The target is a bacterial DUF1844 domain-containing protein, possibly one domain of a longer chain. Its binding site spans two helical stretches and nearby loops, with both nonpolar and charged side chains on offer.

Target sequence: MTDPKSAGANPGGTELPGIDFSTLVLSLATSAMVHMGLVPDPEGGAAEKNLALAHQTIDTLEMLHAKTRGNLSDDETKLLQSVLYELRMSYVKARESKPA

The starting design is a 72-residue helical minibinder: SMSLAEAFIAFSKLVEEAKERGMDPDEIRDYAAEQIRGGSSPDAARFQEFFASMDGDEIIDSFMRVYLLFYQ

Computed backbone of the complex, before any changes:
Amino acid sequence: MTDPKSAGANPGGTELPGIDFSTLVLSLATSAMVHMGLVPDPEGGAAEKNLALAHQTIDTLEMLHAKTRGNLSDDETKLLQSVLYELRMSYVKARESKPA
Amino acid sequence: SMSLAEAFIAFSKLVEEAKERGMDPDEIRDYAAEQIRGGSSPDAARFQEFFASMDGDEIIDSFMRVYLLFYQ
Repeated sequence: MTDPKSAGANPGGTELPGIDFSTLVLSLATSAMVHMGLVPDPEGGAAEKNLALAHQTIDTLEMLHAKTRGNLSDDETKLLQSVLYELRMSYVKARESKPA
Repeated sequence: SMSLAEAFIAFSKLVEEAKERGMDPDEIRDYAAEQIRGGSSPDAARFQEFFASMDGDEIIDSFMRVYLLFYQ
């Protein structure tokens, strides 16, 4: 088993797919959408809404937006901004529709 | 225009179709990418419009990774 941290000038033989920032953003967005009932719950059955968790996940993305200022590619910036806009709008609609 | 949730659902449908045909994850990614780039369904064309300003291959890779994380 090779030690990936000891790889020198030529690491090309055993690279694993890395997680990138866009995948992180989309995974958090998907989690928020599951909690808002907008996409299927991976555990099956009817989606059970949890708007508090959706809100917390959106807040996490907001914090990431602030912490990453000036350090994202153009594509990463566009994706994060688009995701935040969409999730905020969806969250407002979900709050207005919730009967409690 | 297509919302983010609609884009993810449209992508997930392509993945489920490929899984029903017995494709492995690399084949599934290529199938979904080809359906989206080819514009063969209305959802695929709207997906393209939603992400038109981004590298399409990178965003498709990200959607595939998220699908696998959540739904296998």

All structures here are computer models, and every effect on binding is predicted from them rather than measured. Each mutant is compared with the working design, the best one so far, and every replacement is made in the binder.

## Position 65

What's the verdict on arginine 65 to lysine? Neutral: predicted binding is about the same. On the binder's fourth helix, Arg65 rests against the target's Thr23 and hydrogen-bonds to the backbone of its Gly18. Lysine keeps the packing and loses the bond, which suggests that this bond is dispensable. Arginine stays.

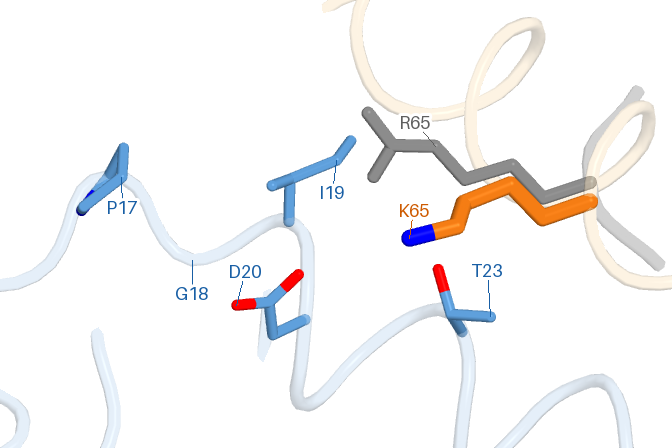
Arginine 65 to lysine near the target's Gly18, Asp20 and Thr23, with the old side chain gray, the new one orange and target residues blue. Here and below, any dashes link polar atoms that lie close in one sampled model; some don't hold up in repeat predictions, and the text doesn't count them.

## Position 58

Does glutamate 58 to lysine strengthen binding? No, modelled binding hardly moves. Glu58, on the fourth helix, lies near a like charge, the target's Asp75. Lysine removes that pairing without finding a steady partner, while the binder's Asp55 gains a backbone hydrogen bond to Asp75. Any repulsion was apparently mild, and the mutant is set aside.

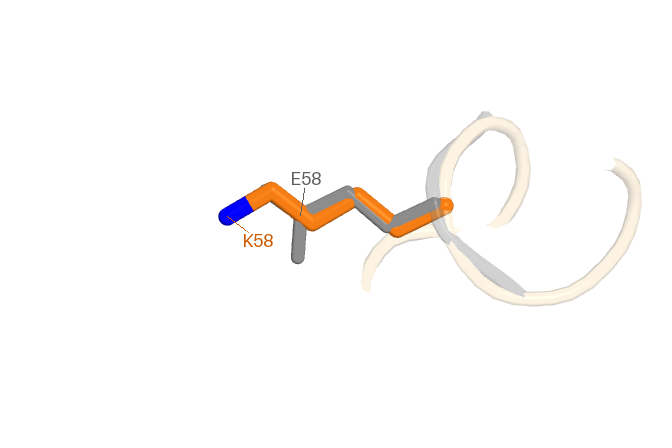
Glutamate 58 to lysine, with no target residue close enough to draw.

## Position 71

Suppose the working design acquires tyrosine 71 to phenylalanine: which way does binding move? Sharply downward, the prediction says. Tyr71 ends the fourth helix, lying against the target's Pro40 and Pro42 and hydrogen-bonding to the Pro40 backbone. Phenylalanine lacks the hydroxyl and keeps only the Pro42 contact. A new salt bridge from the binder's Arg65 to the target's Asp20 does not compensate. The hydroxyl probably anchors the ring on this loop, so tyrosine stays.

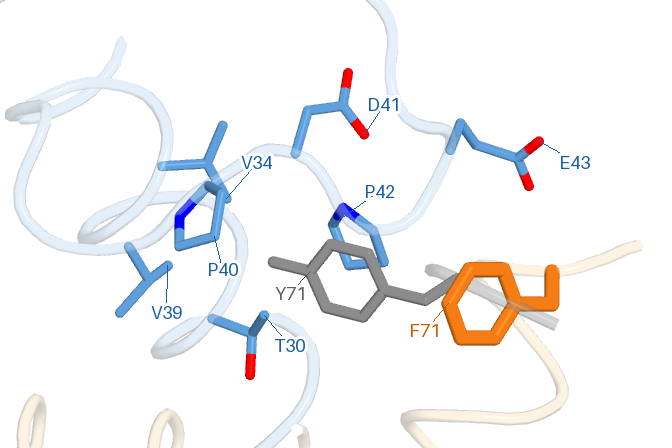
Tyrosine 71 to phenylalanine beside the target's Pro40, Asp41 and Pro42.

## Positions 9 and 62

Would isoleucine 9 to phenylalanine, with serine 62 to leucine, hurt binding? Yes, the pair is predicted to hurt badly. On the first helix, position 9 shifts from the target's Val39 to its Pro40. On the fourth, Leu62 touches the target's Ser22, Thr23 and Leu26 but gives up serine's hydrogen bond to Thr23. The lost bond or the added bulk could be responsible. The replacements cannot be separated, and neither is kept.

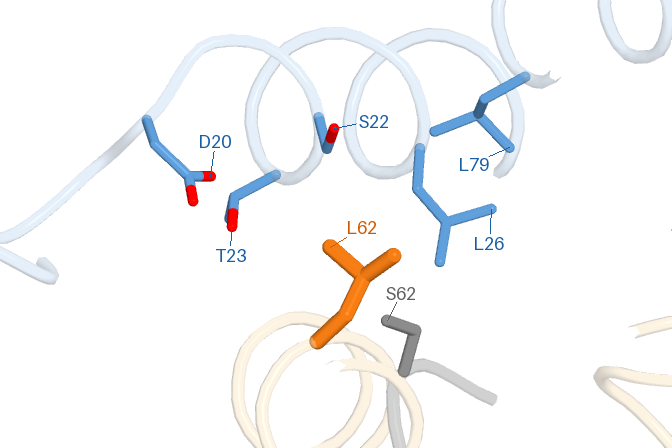
Serine 62 to leucine near the target's Ser22, Thr23 and Leu26.

## Position 56

What's the verdict on glycine 56 to leucine? Favourable: predicted binding improves. Neither residue, at the start of the fourth helix, has a steady target contact. The binder's Arg65 gains a salt bridge to the target's Asp20, but that also appeared in the poorly performing Phe71 mutant. Leucine favors helices more than flexible glycine does, so it may steady the binder. Leu56 joins the working design.

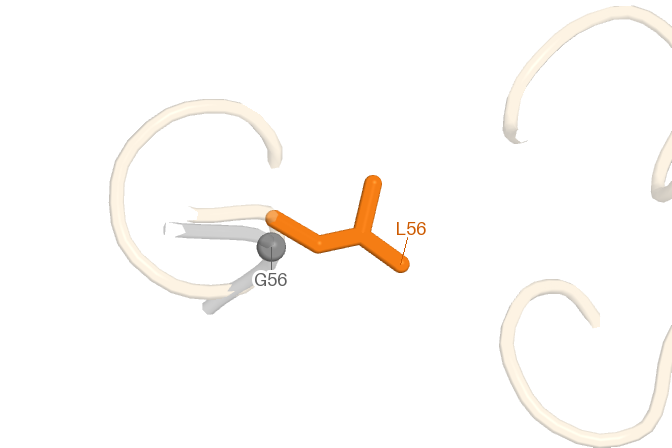
Glycine 56 to leucine, with no target residue near enough to show.

## Positions 4 and 63

Do leucine 4 to tyrosine and phenylalanine 63 to tyrosine together strengthen binding? No, computed binding is much weaker. Leu4, on the first helix, nestles against the target's Met33, Val83 and Glu86; tyrosine leaves Val83 and reaches Leu26 and Ala29. Position 63, on the fourth helix, still meets the target's Leu26, but the binder's Tyr71 stops packing against Pro40 of the target. Larger, more polar side chains may sit poorly on this greasy surface. Both are dropped.

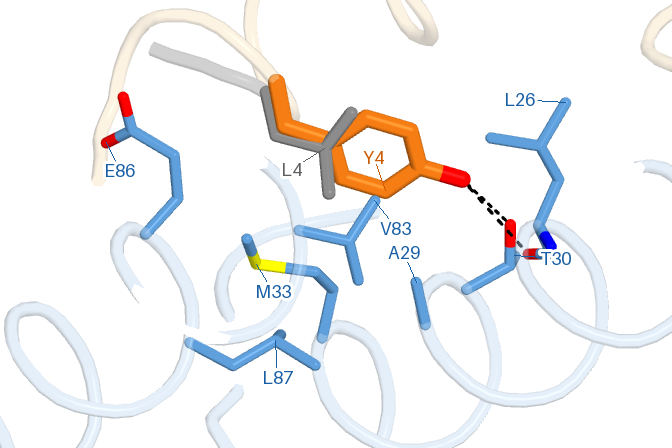
Leucine 4 to tyrosine among the target's Leu26, Ala29, Met33, Val83 and Glu86.

## Position 51

If the working design takes on phenylalanine 51 to tryptophan, where does binding go? Probably nowhere; the prediction stays flat. Phe51, on the third helix, only grazes the target's Leu79. The larger ring settles against it, and the binder's Leu4 gains a backbone hydrogen bond to the target's Glu86. These extra contacts bring no clear benefit, so phenylalanine remains.

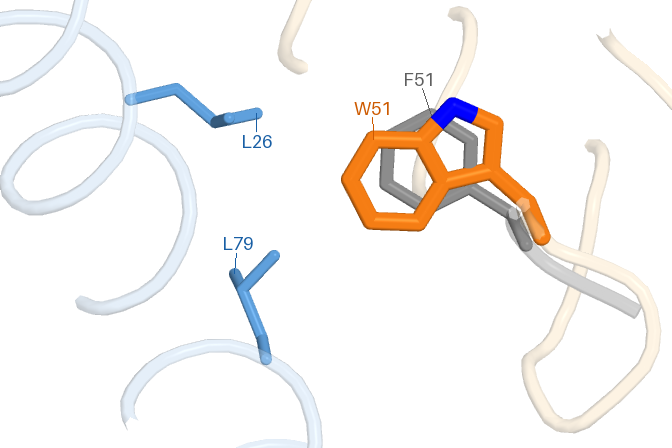
Phenylalanine 51 to tryptophan near the target's Leu26 and Leu79.

## Positions 5 and 65

Would alanine 5 to phenylalanine, with arginine 65 to isoleucine, hurt binding? Yes, a large loss is predicted. Ala5, on the first helix, brushes the target's Met33, Leu38 and Val39, whereas phenylalanine presses on Leu38. Ile65 keeps the target's Thr23 but cannot form arginine's salt bridge with Asp20. Crowding or lost charge might explain the drop, though neither replacement is tested alone. The mutant is discarded.

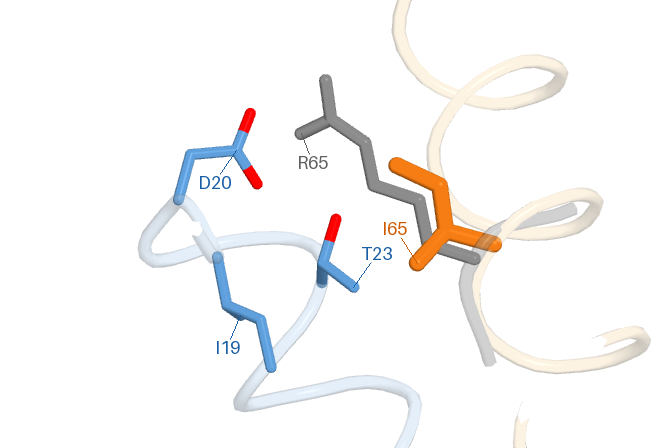
Arginine 65 to isoleucine beside the target's Asp20 and Thr23.

## Position 71, with Leu56 present

What's the verdict on tyrosine 71 to phenylalanine in this newer background? Unfavourable, with far weaker predicted binding. Again the ring keeps the target's Pro42 but loses both the packing and the hydrogen bond at Pro40. The repeated result strengthens the case for the hydroxyl, and Tyr71 is retained.

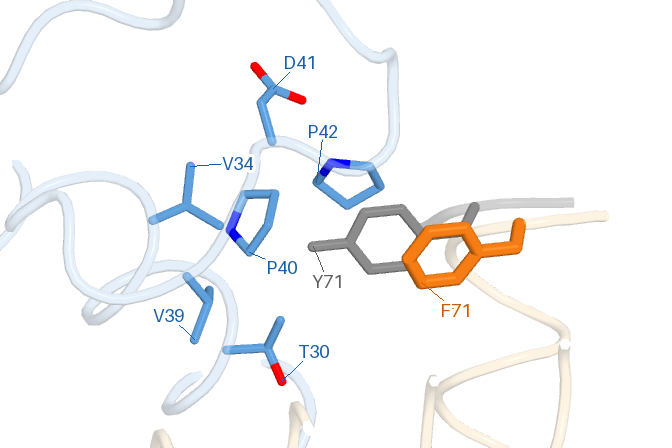
Tyrosine 71 to phenylalanine against the target's loop from Val39 to Pro42.

## Positions 58 and 63

Does glutamate 58 to arginine, with phenylalanine 63 to tyrosine, strengthen binding? No, it is predicted to weaken. Position 58 trades a glancing contact with the target's Ile19 for one with Asp20, and Tyr63 stays on its Leu26. As in the earlier Tyr63 mutant, the binder's Tyr71 loses its packing on the target's Pro40. That casts suspicion on Tyr63 without isolating it. Neither replacement is kept.

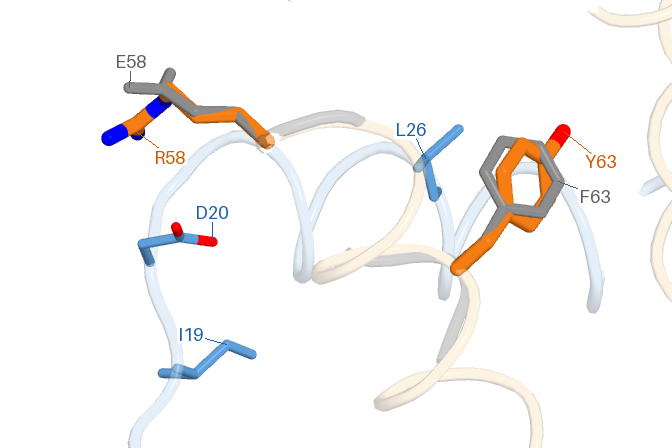
Glutamate 58 to arginine and phenylalanine 63 to tyrosine, with the target's Ile19, Asp20 and Leu26.

## Position 51 again

Imagine phenylalanine 51 to tyrosine: which direction does binding take? Most likely neither, as the model shows little change. Tyrosine skims the target's Leu79 just as phenylalanine does, while the binder's Phe50 slips off the target's Glu86. Position 51 seems indifferent among these aromatic rings, and the working design stands.

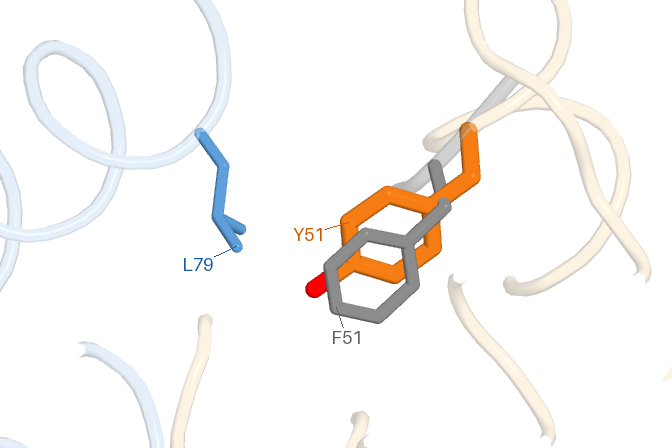
Phenylalanine 51 to tyrosine next to the target's Leu79.

## Positions 58 and 63 again

Would glutamate 58 to lysine, with phenylalanine 63 to methionine, hurt binding? No, it is expected to help. Lys58 has no steady target contact, Met63 takes over the packing on the target's Leu26, and the binder's Phe51 closes onto the target's Leu79. Flexible, nonpolar methionine may let these surfaces settle together. Lys58 alone was neutral, but in an earlier background, so the credit remains with the pair. Both enter the working design.

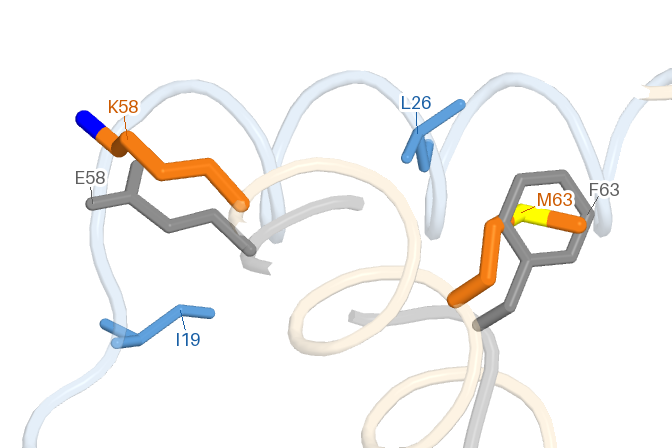
Phenylalanine 63 to methionine and glutamate 58 to lysine, with the target's Ile19 and Leu26.

## Position 50

What's the verdict on phenylalanine 50 to lysine? Favourable, with stronger computed binding. Phe50, on the third helix, lies against the target's Ser82 and Glu86, polar company for a greasy ring. Lysine instead forms a salt bridge with Glu86, and the binder's Leu4 exchanges packing on that residue for a backbone hydrogen bond. Matching the charge appears to outweigh the packing lost, including that of the binder's Phe51 and Met63. Lys50 is carried forward.

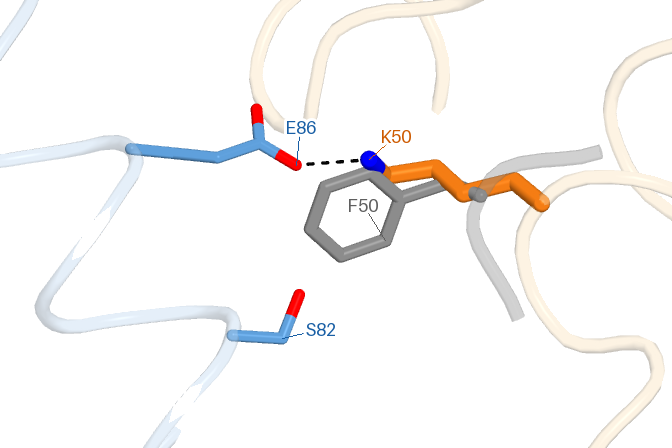
Phenylalanine 50 to lysine facing the target's Ser82 and Glu86.

## Position 3

Does serine 3 to arginine strengthen binding? No, the prediction is about level. Both residues, just before the first helix, only brush the target's Glu86. Arginine forms no salt bridge, so merely placing a positive charge nearby seems insufficient. Serine stays.

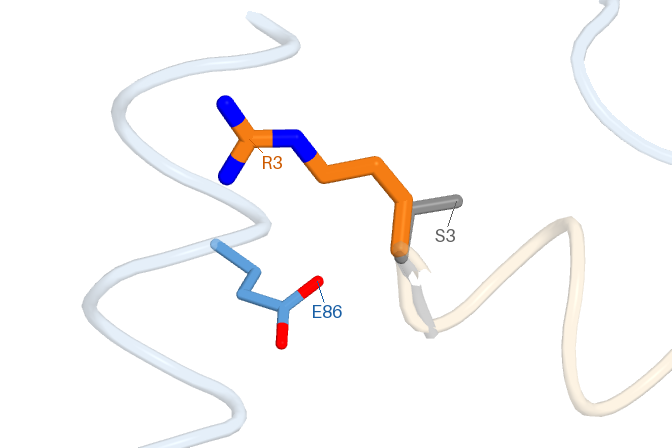
Serine 3 to arginine near the target's Glu86.

## Position 53

Were the working design to acquire serine 53 to aspartate, where would binding head? Probably nowhere, according to the model. This loop residue makes a backbone hydrogen bond with the target's Lys78. Aspartate preserves it but adds no salt bridge, and is not adopted.

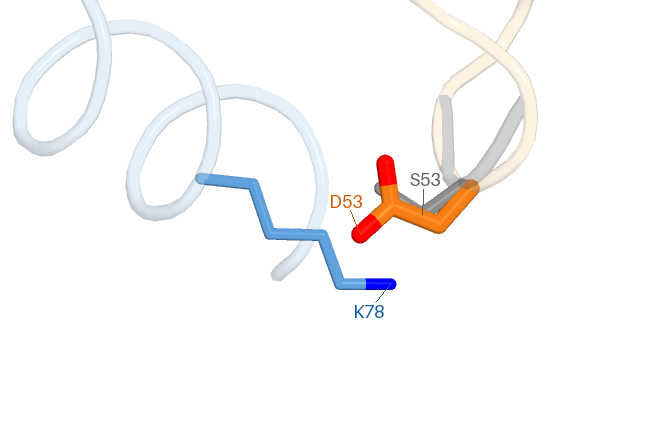
Serine 53 to aspartate beside the target's Lys78.

## Position 70

Would phenylalanine 70 to glutamine hurt binding? No, little effect is predicted. Phe70, on the fourth helix, covers the target's Ser27, Thr30, Ser31 and Pro42. Glutamine keeps Thr30 and hydrogen-bonds to both the side chain and backbone of Ser27. On this partly polar patch, the new bonds plausibly offset the lost packing. Phenylalanine remains.

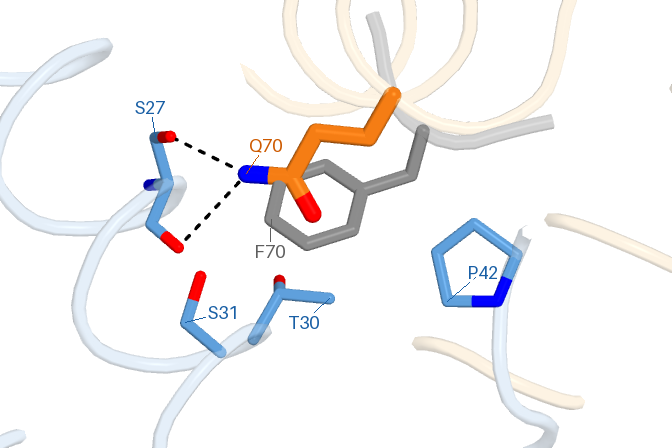
Phenylalanine 70 to glutamine among the target's Ser27, Thr30, Ser31 and Pro42.

## Position 8

What's the verdict on phenylalanine 8 to glutamine? Neutral, with modelled binding essentially unchanged. Phe8, on the first helix, leans on the target's Thr30, while glutamine leans on its Val39. An aromatic ring seems optional here, but with nothing gained, Phe8 stays.

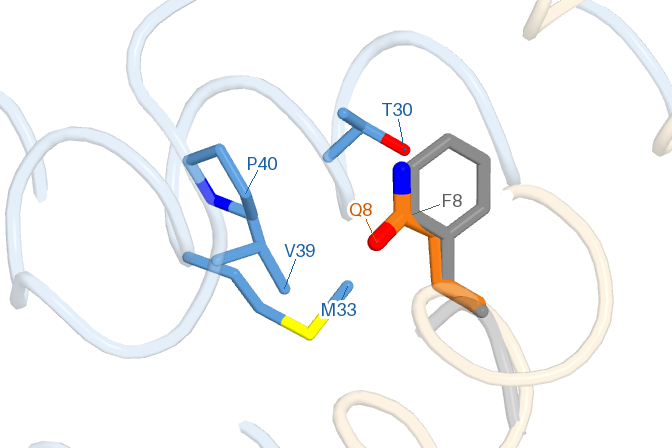
Phenylalanine 8 to glutamine near the target's Thr30 and Val39.

## Position 53 again

Does serine 53 to lysine strengthen binding? No, expected binding stays about the same. The backbone hydrogen bond to the target's Lys78 survives again. Since either charge is tolerated, the side chain probably matters little, and serine is retained.

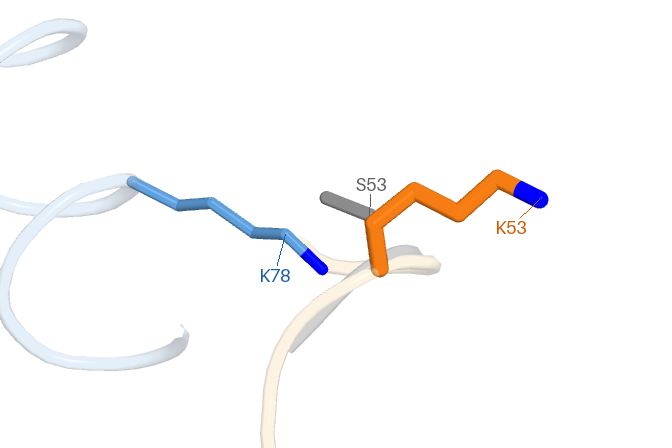
Serine 53 to lysine beside the target's Lys78.

## Positions 53 and 54

If the working design acquires serine 53 to tryptophan and methionine 54 to tyrosine, which way does binding move? The prediction stays roughly flat. Trp53 loses the backbone bond but takes over Met54's packing on the target's Lys78 and Leu79. Tyr54 turns to the target's Asp75 and hydrogen-bonds to its Ser22. The binder's Asp55 moves away from Asp75, and its Ile59 leaves Leu79. Gains and losses apparently cancel, so neither replacement is kept.

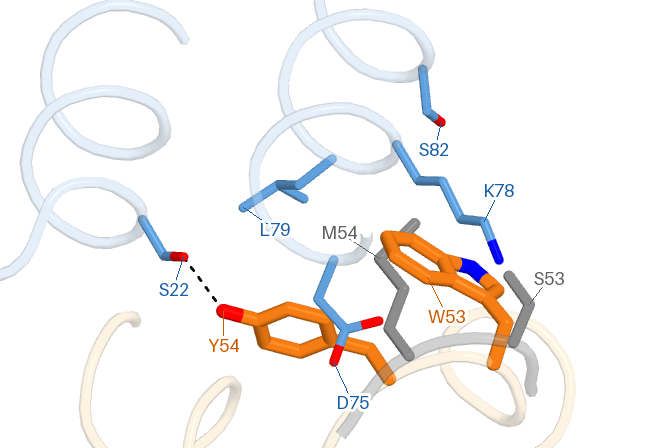
Methionine 54 to tyrosine and serine 53 to tryptophan, with the target's Ser22, Asp75, Lys78 and Leu79.

## What the target wants

The best design carries Lys50, Leu56, Lys58 and Met63. It is predicted to bind far better than the start, with a confidently modelled interface.

Final sequence: SMSLAEAFIAFSKLVEEAKERGMDPDEIRDYAAEQIRGGSSPDAARFQEKFASMDLDKIIDSMMRVYLLFYQ

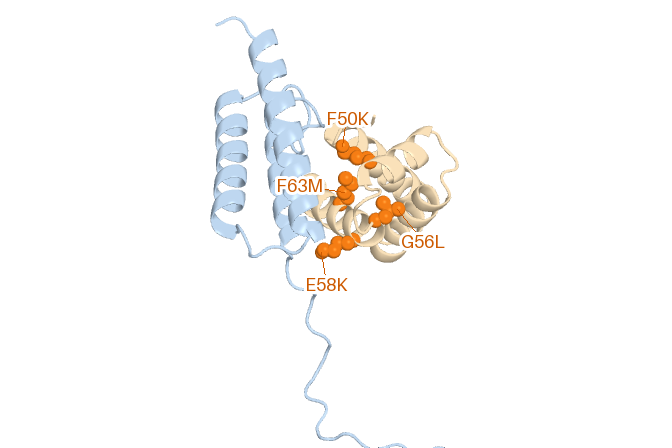
The final complex, with the target pale blue, the binder pale orange and side chains that differ from the start as orange spheres.

The predictions most clearly favor tyrosine at binder position 71, bonding to the backbone of the target's Pro40, and lysine at 50, pairing with its Glu86. They also favor leucine over glycine at 56, and Met63 together with Lys58, although none of these three holds a steady target contact in the final model.

The modelled nonpolar contacts include binder Leu4 on the target's Met33 and Val83, Ile9 on Val39, Met54 and Ile59 on Leu79, and Val66 on Leu26 and Thr30. Binder Ser62 and Arg65 supply hydrogen bonds at and around the target's Thr23. Binder positions 3, 8, 51, 53 and 70 tolerate the alternatives tried.

Above all, the predictions argue against removing the Tyr71 hydroxyl. With less certainty, because these replacements came in pairs, they discourage tyrosine at 63, aromatic bulk at 4, 5 and 9, and purely nonpolar side chains at 62 and 65.